# Mutations in a minibinder against an ACT domain-containing protein

The target was an ACT domain-containing protein from Candidatus Verstraetearchaeota.

Target sequence: MVHDHEIVRVDSKGRITVPLRVREELGLQSGTYVTVKLEREEKRASISLFAGPDAHLVELHLKIPDRPGALARAAKVLGDANLDLMMSSSRTIKKGDLAEWIVVADASQSGIPIEDVKRKILESRAVIALEVKEFATE

Starting binder sequence: ETEAEALSKFPIAAMAAIEEQFRRDGVSEDGEYFAEVTDEKGFTLRANVYVKDNTITVLAIRN

Structure prediction before any mutation:
């Protein structure tokens, strides 16, 4: 028996049960969010704690100008709405013109409905377009 | 602006600064990188940065 290795079986729906010892060590309880990182060259995946079960995660898809300062202005507006930025990614859609910025944030401290957060962001004129998705909960 | 409010805003400002650096002045080749931003008050954010094709992803490192 290997001390920190456990064998689990993937079921017909692609699920595994995280062993109890691992859940206890990492603080994984029902409703906890984790990242699952694929390491393709190693043919390995790693699981890391991302957010607790009380987090109100939202995914924001922003279109912003592809110009110096635009991302910082958008970030300031998100911070003023009390969003806790946990992960973001950006790509250039059209150089010098348009970029996309996708943000995963915890809105639990915002104190206002997500629709009002969306309105506040759009009214700032720091972003060209905004789509907001909430993470599904069970 | 209170000190608590400034502390809550630092991670966002730091993540945006990291992302802007990689978009404008940082490494353009695909790969995994580490970034660290410290403000004038000594608060530090550490992040993993992933560059793949035309996409830059910043993931804050949390305890």
């Amino acid at each position: 028996m290997v001390h920190d290795h456990e064998i689990v079986r993937v079921d017909s729906k692609g699920r595994i049960t995280v062993p109890l010892r691992v859940r206890e060590e990492l603080g994984l309880q029902s409703g906890t969010y984790v990242t699952v990182k694929l390491e393709r060259e190693e043919k390995r995946a790693s699981i890391s704690l991302f957010a607790g079960p009380d987090a109100h995660l939202v995914e924001l898809h922003l279109k912003i100008p592809d110009r110096p300062g635009a991302l910082a202005r958008a970030a300031k507006v998100l911070g003023d709405a009390n969003l806790d930025l946990m992960m973001s990614s950006s790509r250039t859609i059209k150089k010098g013109d348009l970029a996309e910025w996708i943000v995963v944030a915890d809105a639990s401290q915002s104190g206002i409905p997500i629709e009002d957060v969306k309105r506040k962001i759009l009214e700032s004129r720091a972003v060209i377009a905004l789509e907001v998705k909430e993470f599904a909960t069970e | 602006e209170t000190e608590a409010e400034a502390l809550s805003k630092f991670p966002i400002a730091a993540m945006a600064a990291i992302e802007e650096q990689f978009r404008r002045d940082g490494v353009s080749e695909d790969g995994e990188y580490f970034a660290e931003v410290t403000d004038e008050k000594g608060f530090t954010l550490r992040a993993n940065v992933y560059v793949k094709d035309n996409t830059i992803t910043v993931l804050a490192i949390r305890n």

Every structure and outcome described here reflects a computed prediction of the interface, and none was measured in a laboratory.

1. The starting binder served as the first template, and the first design changed R to K at position 24, in its helix. R24 had formed a salt bridge with the target's D66. The design performed about the same in silico, so the template was kept. K24 found no lasting partner, while the binder's E20 gained packing against target L71 and hydrogen bonds to the backbone of L71 and A72. Either the bridge contributed little or these contacts made up for it.

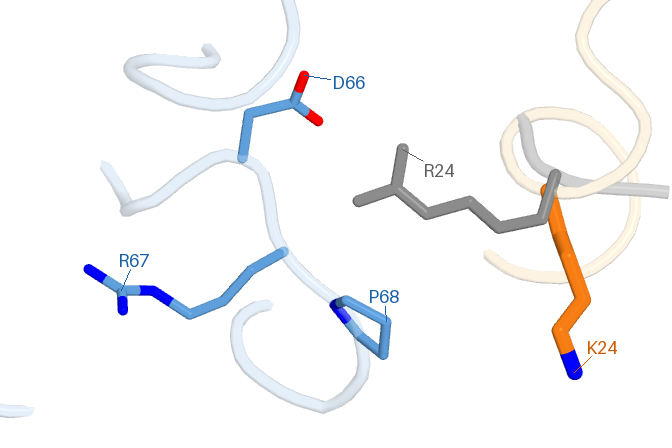
R to K at position 24, with the old side chain in gray, the new one in orange, and target residues D66, R67 and P68 in blue. Throughout, dashed lines are the polar contacts of just the one model drawn; only those that persist from model to model count as bonds in the text.

2. The neighboring helix residue was changed from R to Y at position 23. The arginine had made a salt bridge with target D66 and a hydrogen bond to T92. By the score the design was level with the template, which stayed in place. Y23 hydrogen-bonded to the same target residues and lay against both, as well as R91. Its hydroxyl and ring probably compensated for the lost charge pair.

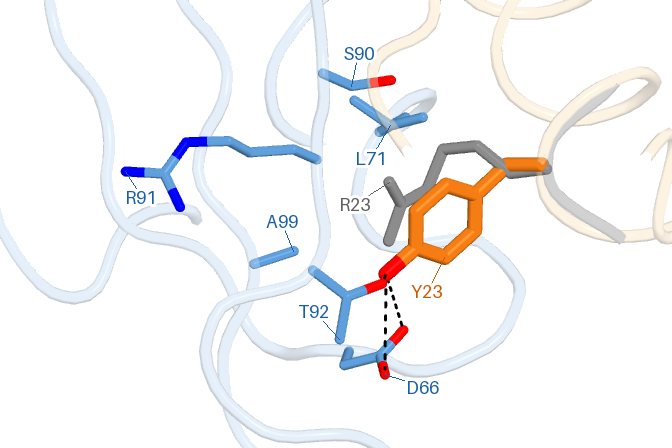
R to Y at position 23, beside target residues D66, R91 and T92.

3. In the binder's third strand, the mutation was T to Q at position 55, where threonine had only grazed target S89, S90 and R91. The modelled interface was no better or worse, and the mutation was set aside. The longer glutamine formed a hydrogen bond with target S89 and rested on R91. Such polar contacts may gain little over contacts with water.

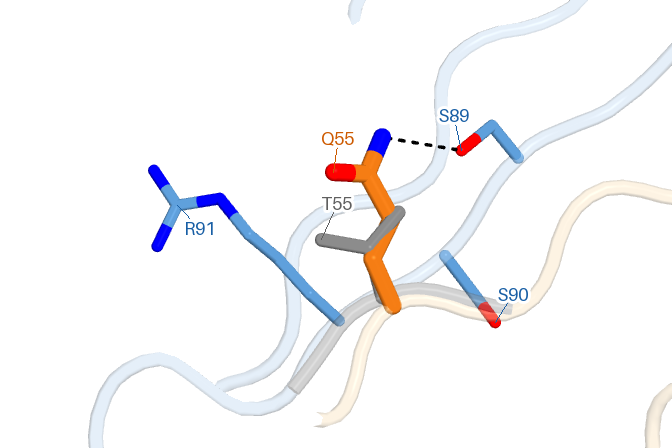
T to Q at position 55, with target residues S89, S90 and R91.

4. Two helix mutations came together: S to R at position 8 and E to H at position 19. S8 had no stable contact, whereas E19 had packed against target L71, S89 and S90 and hydrogen-bonded to S88, S90 and W101. This design outperformed the template in silico by a wide margin and replaced it. R8 formed a hydrogen bond to target N82. H19 kept the glutamate's hydrogen-bonding partners, bonded to the target backbone at S88 instead of S90, and added packing against S88 and W101. A ring able to pack and hydrogen-bond without burying a charge may suit this site, although neither mutation could be credited alone.

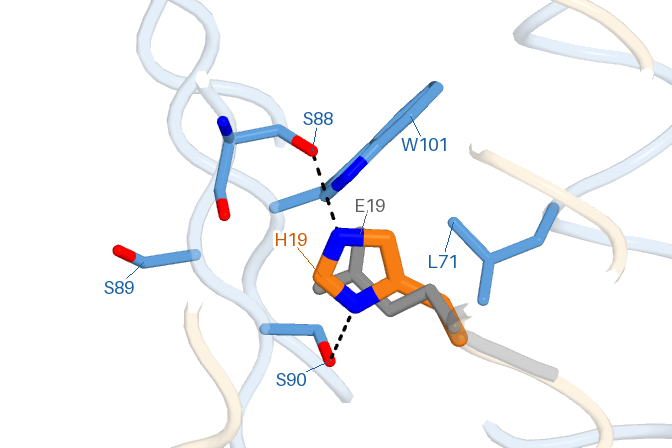
E to H at position 19, among target residues L71, S88, S89, S90 and W101.

5. The next design changed I to A at position 12, a helix residue that had leaned on target A75, L78 and L85. It was a better predicted binder and became the template. A12 still touched target A75 and L85 but no longer reached L78. The binder's M15 and A60 gained packing against target S88 and M86, respectively, while its R8 lost the hydrogen bond to target N82. The smaller side chain probably let the binder settle more closely.

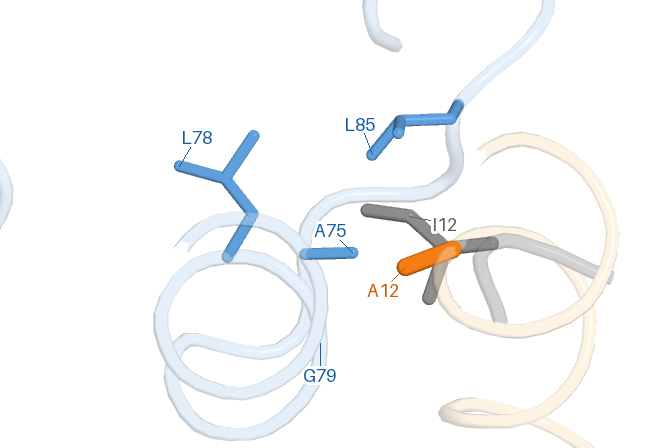
I to A at position 12, facing target residues A75, L78, G79 and L85.

6. A to E at position 6 was combined with N to G at position 54. A6, in the helix, had no persistent target contact, and N54, in a loop, had hydrogen-bonded to the backbone of target T92. The result was much the same as the template's, and neither mutation was carried forward. E6 also lacked a steady partner, and G54 merely brushed target S90 and R91, suggesting that the loop's hydrogen bond was dispensable.

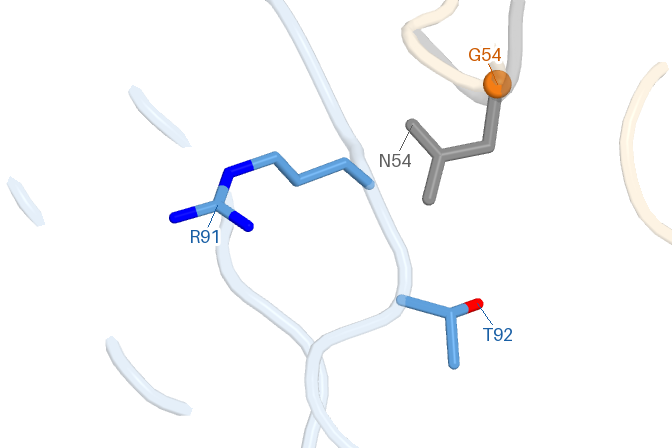
N to G at position 54, near target residues R91 and T92.

7. The mutation A to L at position 12 replaced the methyl group that had sat against target A75 and L85. The modelled interface deteriorated sharply, so alanine stayed. L12 contacted target L78 and L85, and the packing of binder M15 on target S88 and of binder A60 on target M86 disappeared. Like isoleucine, leucine seemed to prop the surfaces apart at a site with little room.

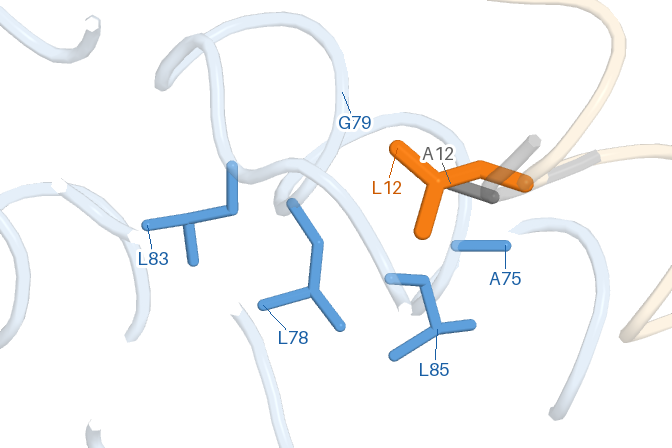
A to L at position 12, with target residues A75, L78, L83 and L85.

8. The loop was changed from N to D at position 54, removing the amide that had bonded to the backbone of target T92. The design roughly matched the template in silico and was not adopted. D54 made only glancing contact with target S90, R91 and T92. Neither the lost bond nor the added charge appeared to matter much here.

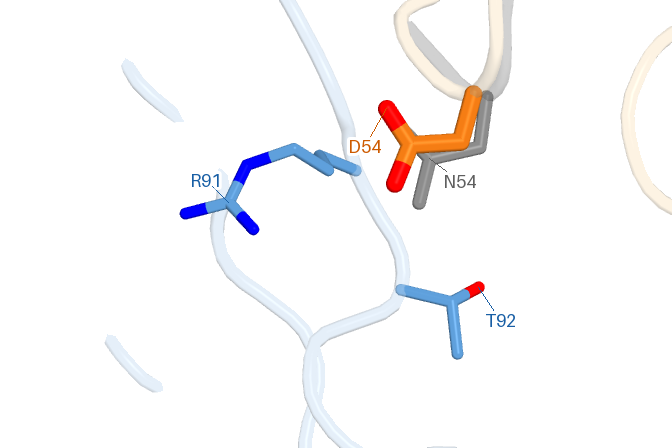
N to D at position 54, alongside target residues R91 and T92.

9. This design carried K to H at position 9 and H to L at position 19. K9 had rested on target G79 and formed a salt bridge with D80. H19 had hydrogen-bonded to target S88, S90 and W101 while packing against these residues, L71 and S89. The design was far inferior by the score and was dropped. H9 still touched target G79 but offered D80 a hydrogen bond in place of the bridge. L19 kept packing against target L71, S90 and W101, but its hydrocarbon side chain could form no hydrogen bonds. That loss was a plausible cause, though the missing salt bridge may have contributed.

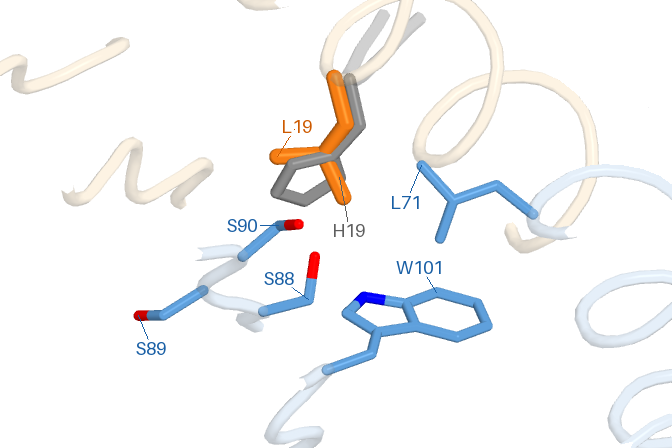
H to L at position 19, beside target residues L71, S88, S90 and W101.

10. The mutation E to D at position 20 shortened a helix side chain that had lain against target L71. Predicted binding was essentially unchanged, and the template stood. D20 touched the same leucine, so the extra length of glutamate was apparently unnecessary.

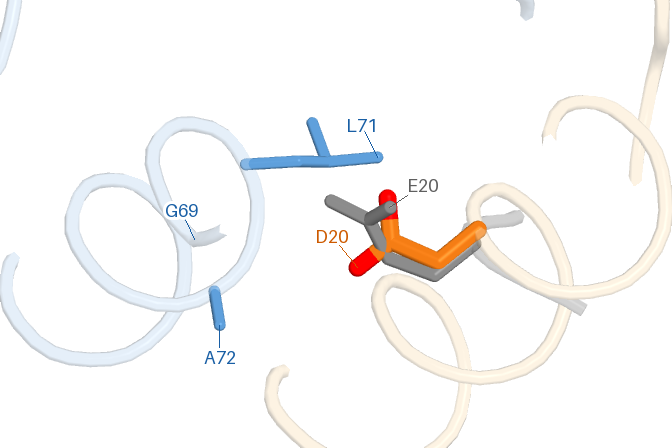
E to D at position 20, near target residues G69, L71 and A72.

11. H to N at position 19 was made alone, removing the ring that had packed and hydrogen-bonded among target L71, S88, S89, S90 and W101. The design underperformed in silico, and histidine was retained. N19 bonded to target S88 and S90 but lost the ring's packing and its bonds to W101 and the S88 backbone. The binder's A16 gained contact with target W101. A small amide apparently could do only part of the histidine's job.

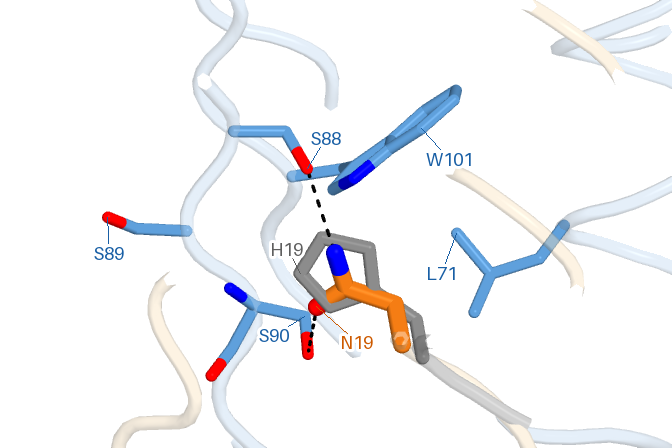
H to N at position 19, with target residues L71, S88, S90 and W101.

12. I to P at position 56 was paired with R to I at position 62. I56, in the third strand, had shared a backbone hydrogen bond with target S90. R62 had formed a salt bridge with target D84 and a hydrogen bond to the L85 backbone. The result was a much poorer predicted binder, and the template was kept. P56 preserved the backbone bond, but I62 lost the arginine's contacts and scarcely reached target F50. The binder's N54 also let go of target T92. The loss of the arginine, strain from proline in a strand, or both could have been responsible.

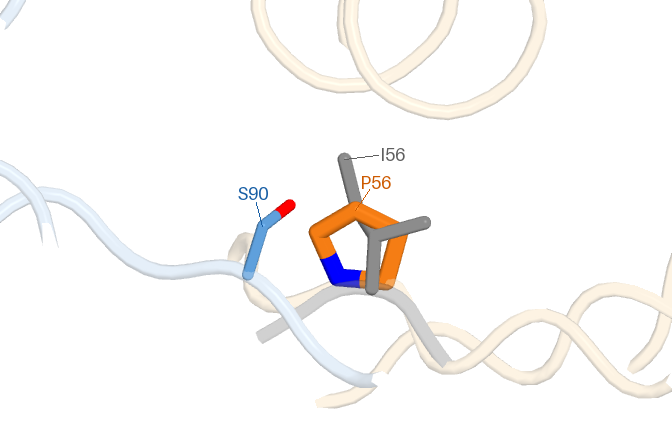
I to P at position 56, opposite target residue S90.

13. Further along the third strand came A to N at position 60. Alanine had packed against target M86 and paired with its backbone. The modelled interface held about steady, leaving the template unchanged. N60 kept both interactions and added a hydrogen bond to the backbone of target L85, while binder M15 lost contact with target S88. The gain and the loss may have cancelled.

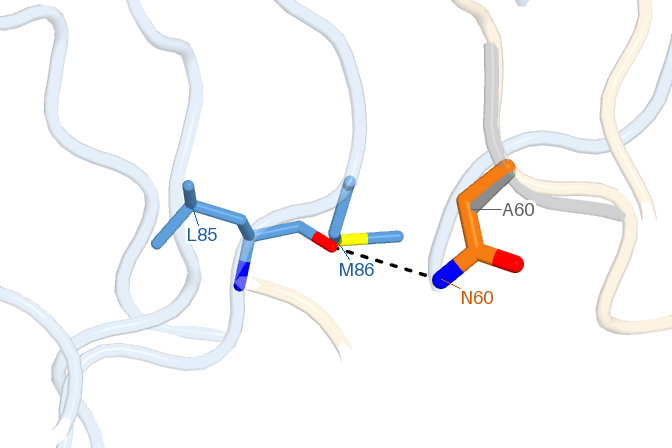
A to N at position 60, beside target residues L85 and M86.

14. The mutation V to S at position 58 altered a strand residue whose backbone had hydrogen-bonded to that of target S88. The design was comparable by the score and was not taken forward. S58 kept the pairing and added a side-chain bond to target S88, although the binder's M15 and H19 lost some packing. Preserving the backbone pairing probably mattered more than keeping this side chain hydrophobic.

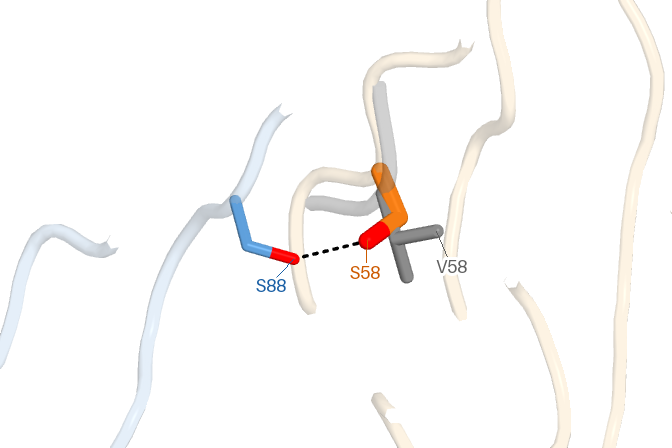
V to S at position 58, opposite target residue S88.

15. In the helix, the design changed P to Y at position 11, where proline had made only faint contact with target D84 and L85. The modelled interface improved, and this design became the template. Y11 itself hardly reached target D84, so its own contacts did not explain the result. The binder's R8, however, now packed against target N82 and D84. Removing a proline, which cannot donate a helical backbone hydrogen bond, may have helped the helix position that arginine.

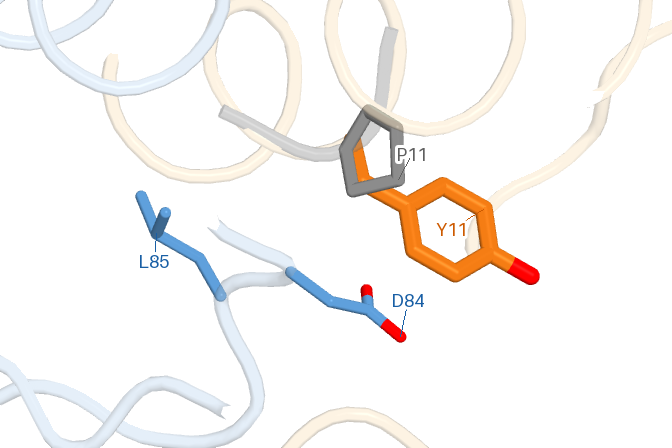
P to Y at position 11, near target residues D84 and L85.

16. V to H at position 58 replaced the valine whose backbone had paired with target S88. The design underperformed heavily in silico, so valine remained. H58 lay against target M87, and the backbone bond to target S88 passed to the binder's L59. Binder H19 and N54 lost their bonds to the target backbone, despite gains elsewhere that included a salt bridge from binder R8 to target D84. Since valine and serine both fitted, the bulkier ring probably pushed the strand out of alignment.

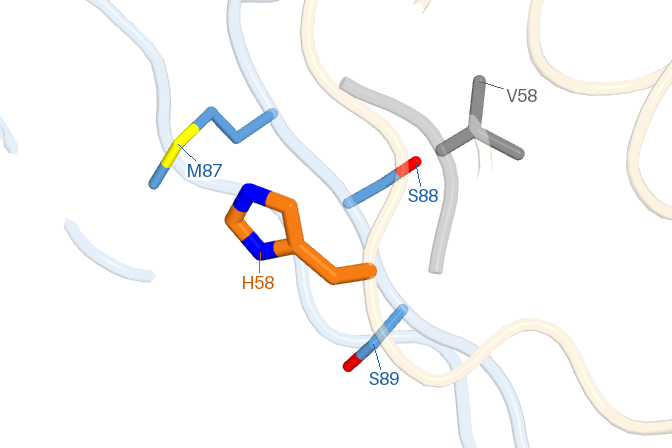
V to H at position 58, with the old binder laid onto the new pose beside target residues M87, S88 and S89.

17. N to G at position 54 was now made alone, again removing the side chain that had bonded to the backbone of target T92. Predicted binding stayed about level, and the template kept its asparagine. G54 only skimmed target S90 and R91. Together with designs 6 and 8, this suggested that the loop contact carried little of the interface.

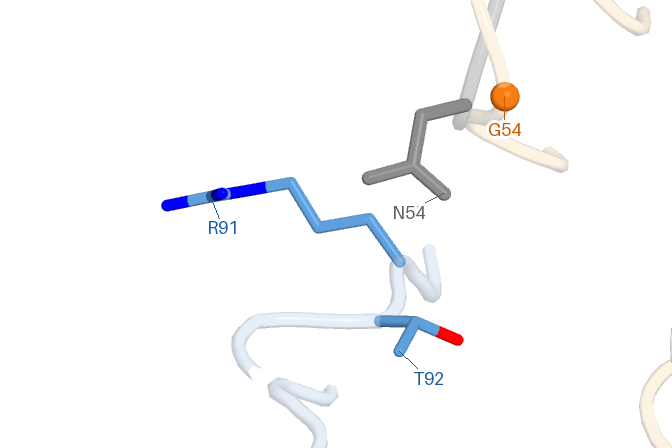
N to G at position 54, with target residues R91 and T92.

18. A to L at position 12 was combined with I to T at position 56. A12 had nestled against target A75 and L85, and I56 had paired with the backbone of target S90. The design was markedly inferior by the score, and both mutations were discarded. T56 preserved the pairing. L12 again touched target L78 and L85, while the binder's K9, M15 and H19 each lost some packing. Crowding by leucine was the likely cause, given design 7, though a cost from threonine could not be excluded.

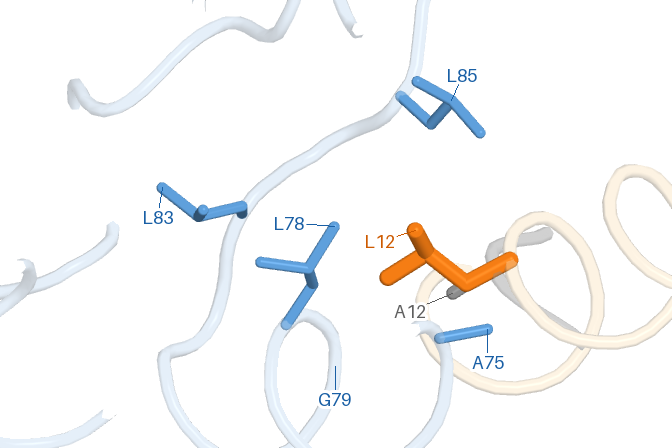
A to L at position 12, facing target residues A75, L78, L83 and L85.

19. Near the start of the helix, the mutation was E to N at position 5, where glutamate had only brushed target N82. The design neither outperformed nor underperformed the template to any real degree and was not adopted. N5 touched target N82 just as lightly, so this position probably lay too far toward the edge to matter.

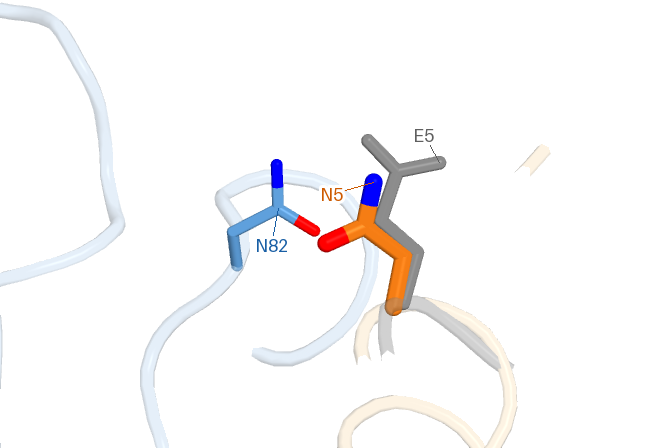
E to N at position 5, near target residue N82.

The best design overall was design 15, a far better predicted binder than the start, with a confidently modelled interface. It carried S to R at position 8, P to Y at position 11, I to A at position 12 and E to H at position 19.

Final binder sequence: ETEAEALRKFYAAAMAAIHEQFRRDGVSEDGEYFAEVTDEKGFTLRANVYVKDNTITVLAIRN

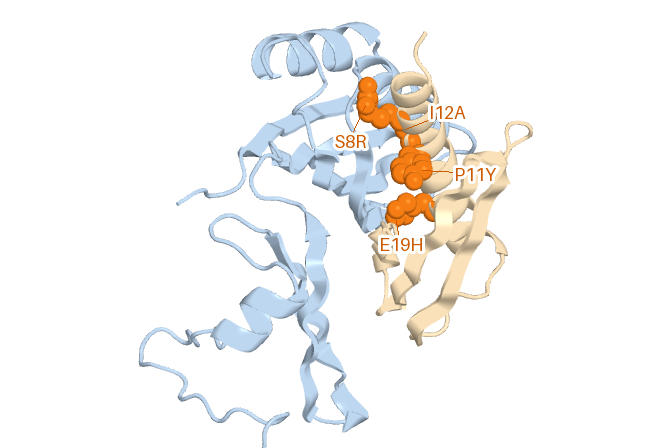
The final complex, with the target in pale blue, the binder in pale orange, and the side chains that differ from the start as orange spheres.

For this target, the predictions favored a binder that laid a strand and a helix along the target's L85 to S90 segment. Binder positions 56, 58 and 60 paired backbone to backbone with target S90, S88 and M86, and position 58 needed a compact side chain such as valine or serine. On the helix, the predictions favored a small residue at position 12, against target A75 and L85, and a histidine at position 19 that both packed and hydrogen-bonded among target S88, S90 and W101. Tyrosine was preferred to proline at position 11, perhaps indirectly. The binder's M15 and L59 supplied hydrophobic packing around target M87 but were never varied.

Around this center, the binder's basic R8, K9 and R62 met target N82, D80 and D84, respectively, although their individual worth was not isolated. Binder positions 5, 20, 23, 24, 54, 55 and 60 tolerated the mutations tried, and an extra hydrogen bond alone did not assure a gain. The predictions argued against bulk at positions 12 and 58, against giving up the polar ring at position 19, and against combining a proline at position 56 with loss of the arginine at position 62.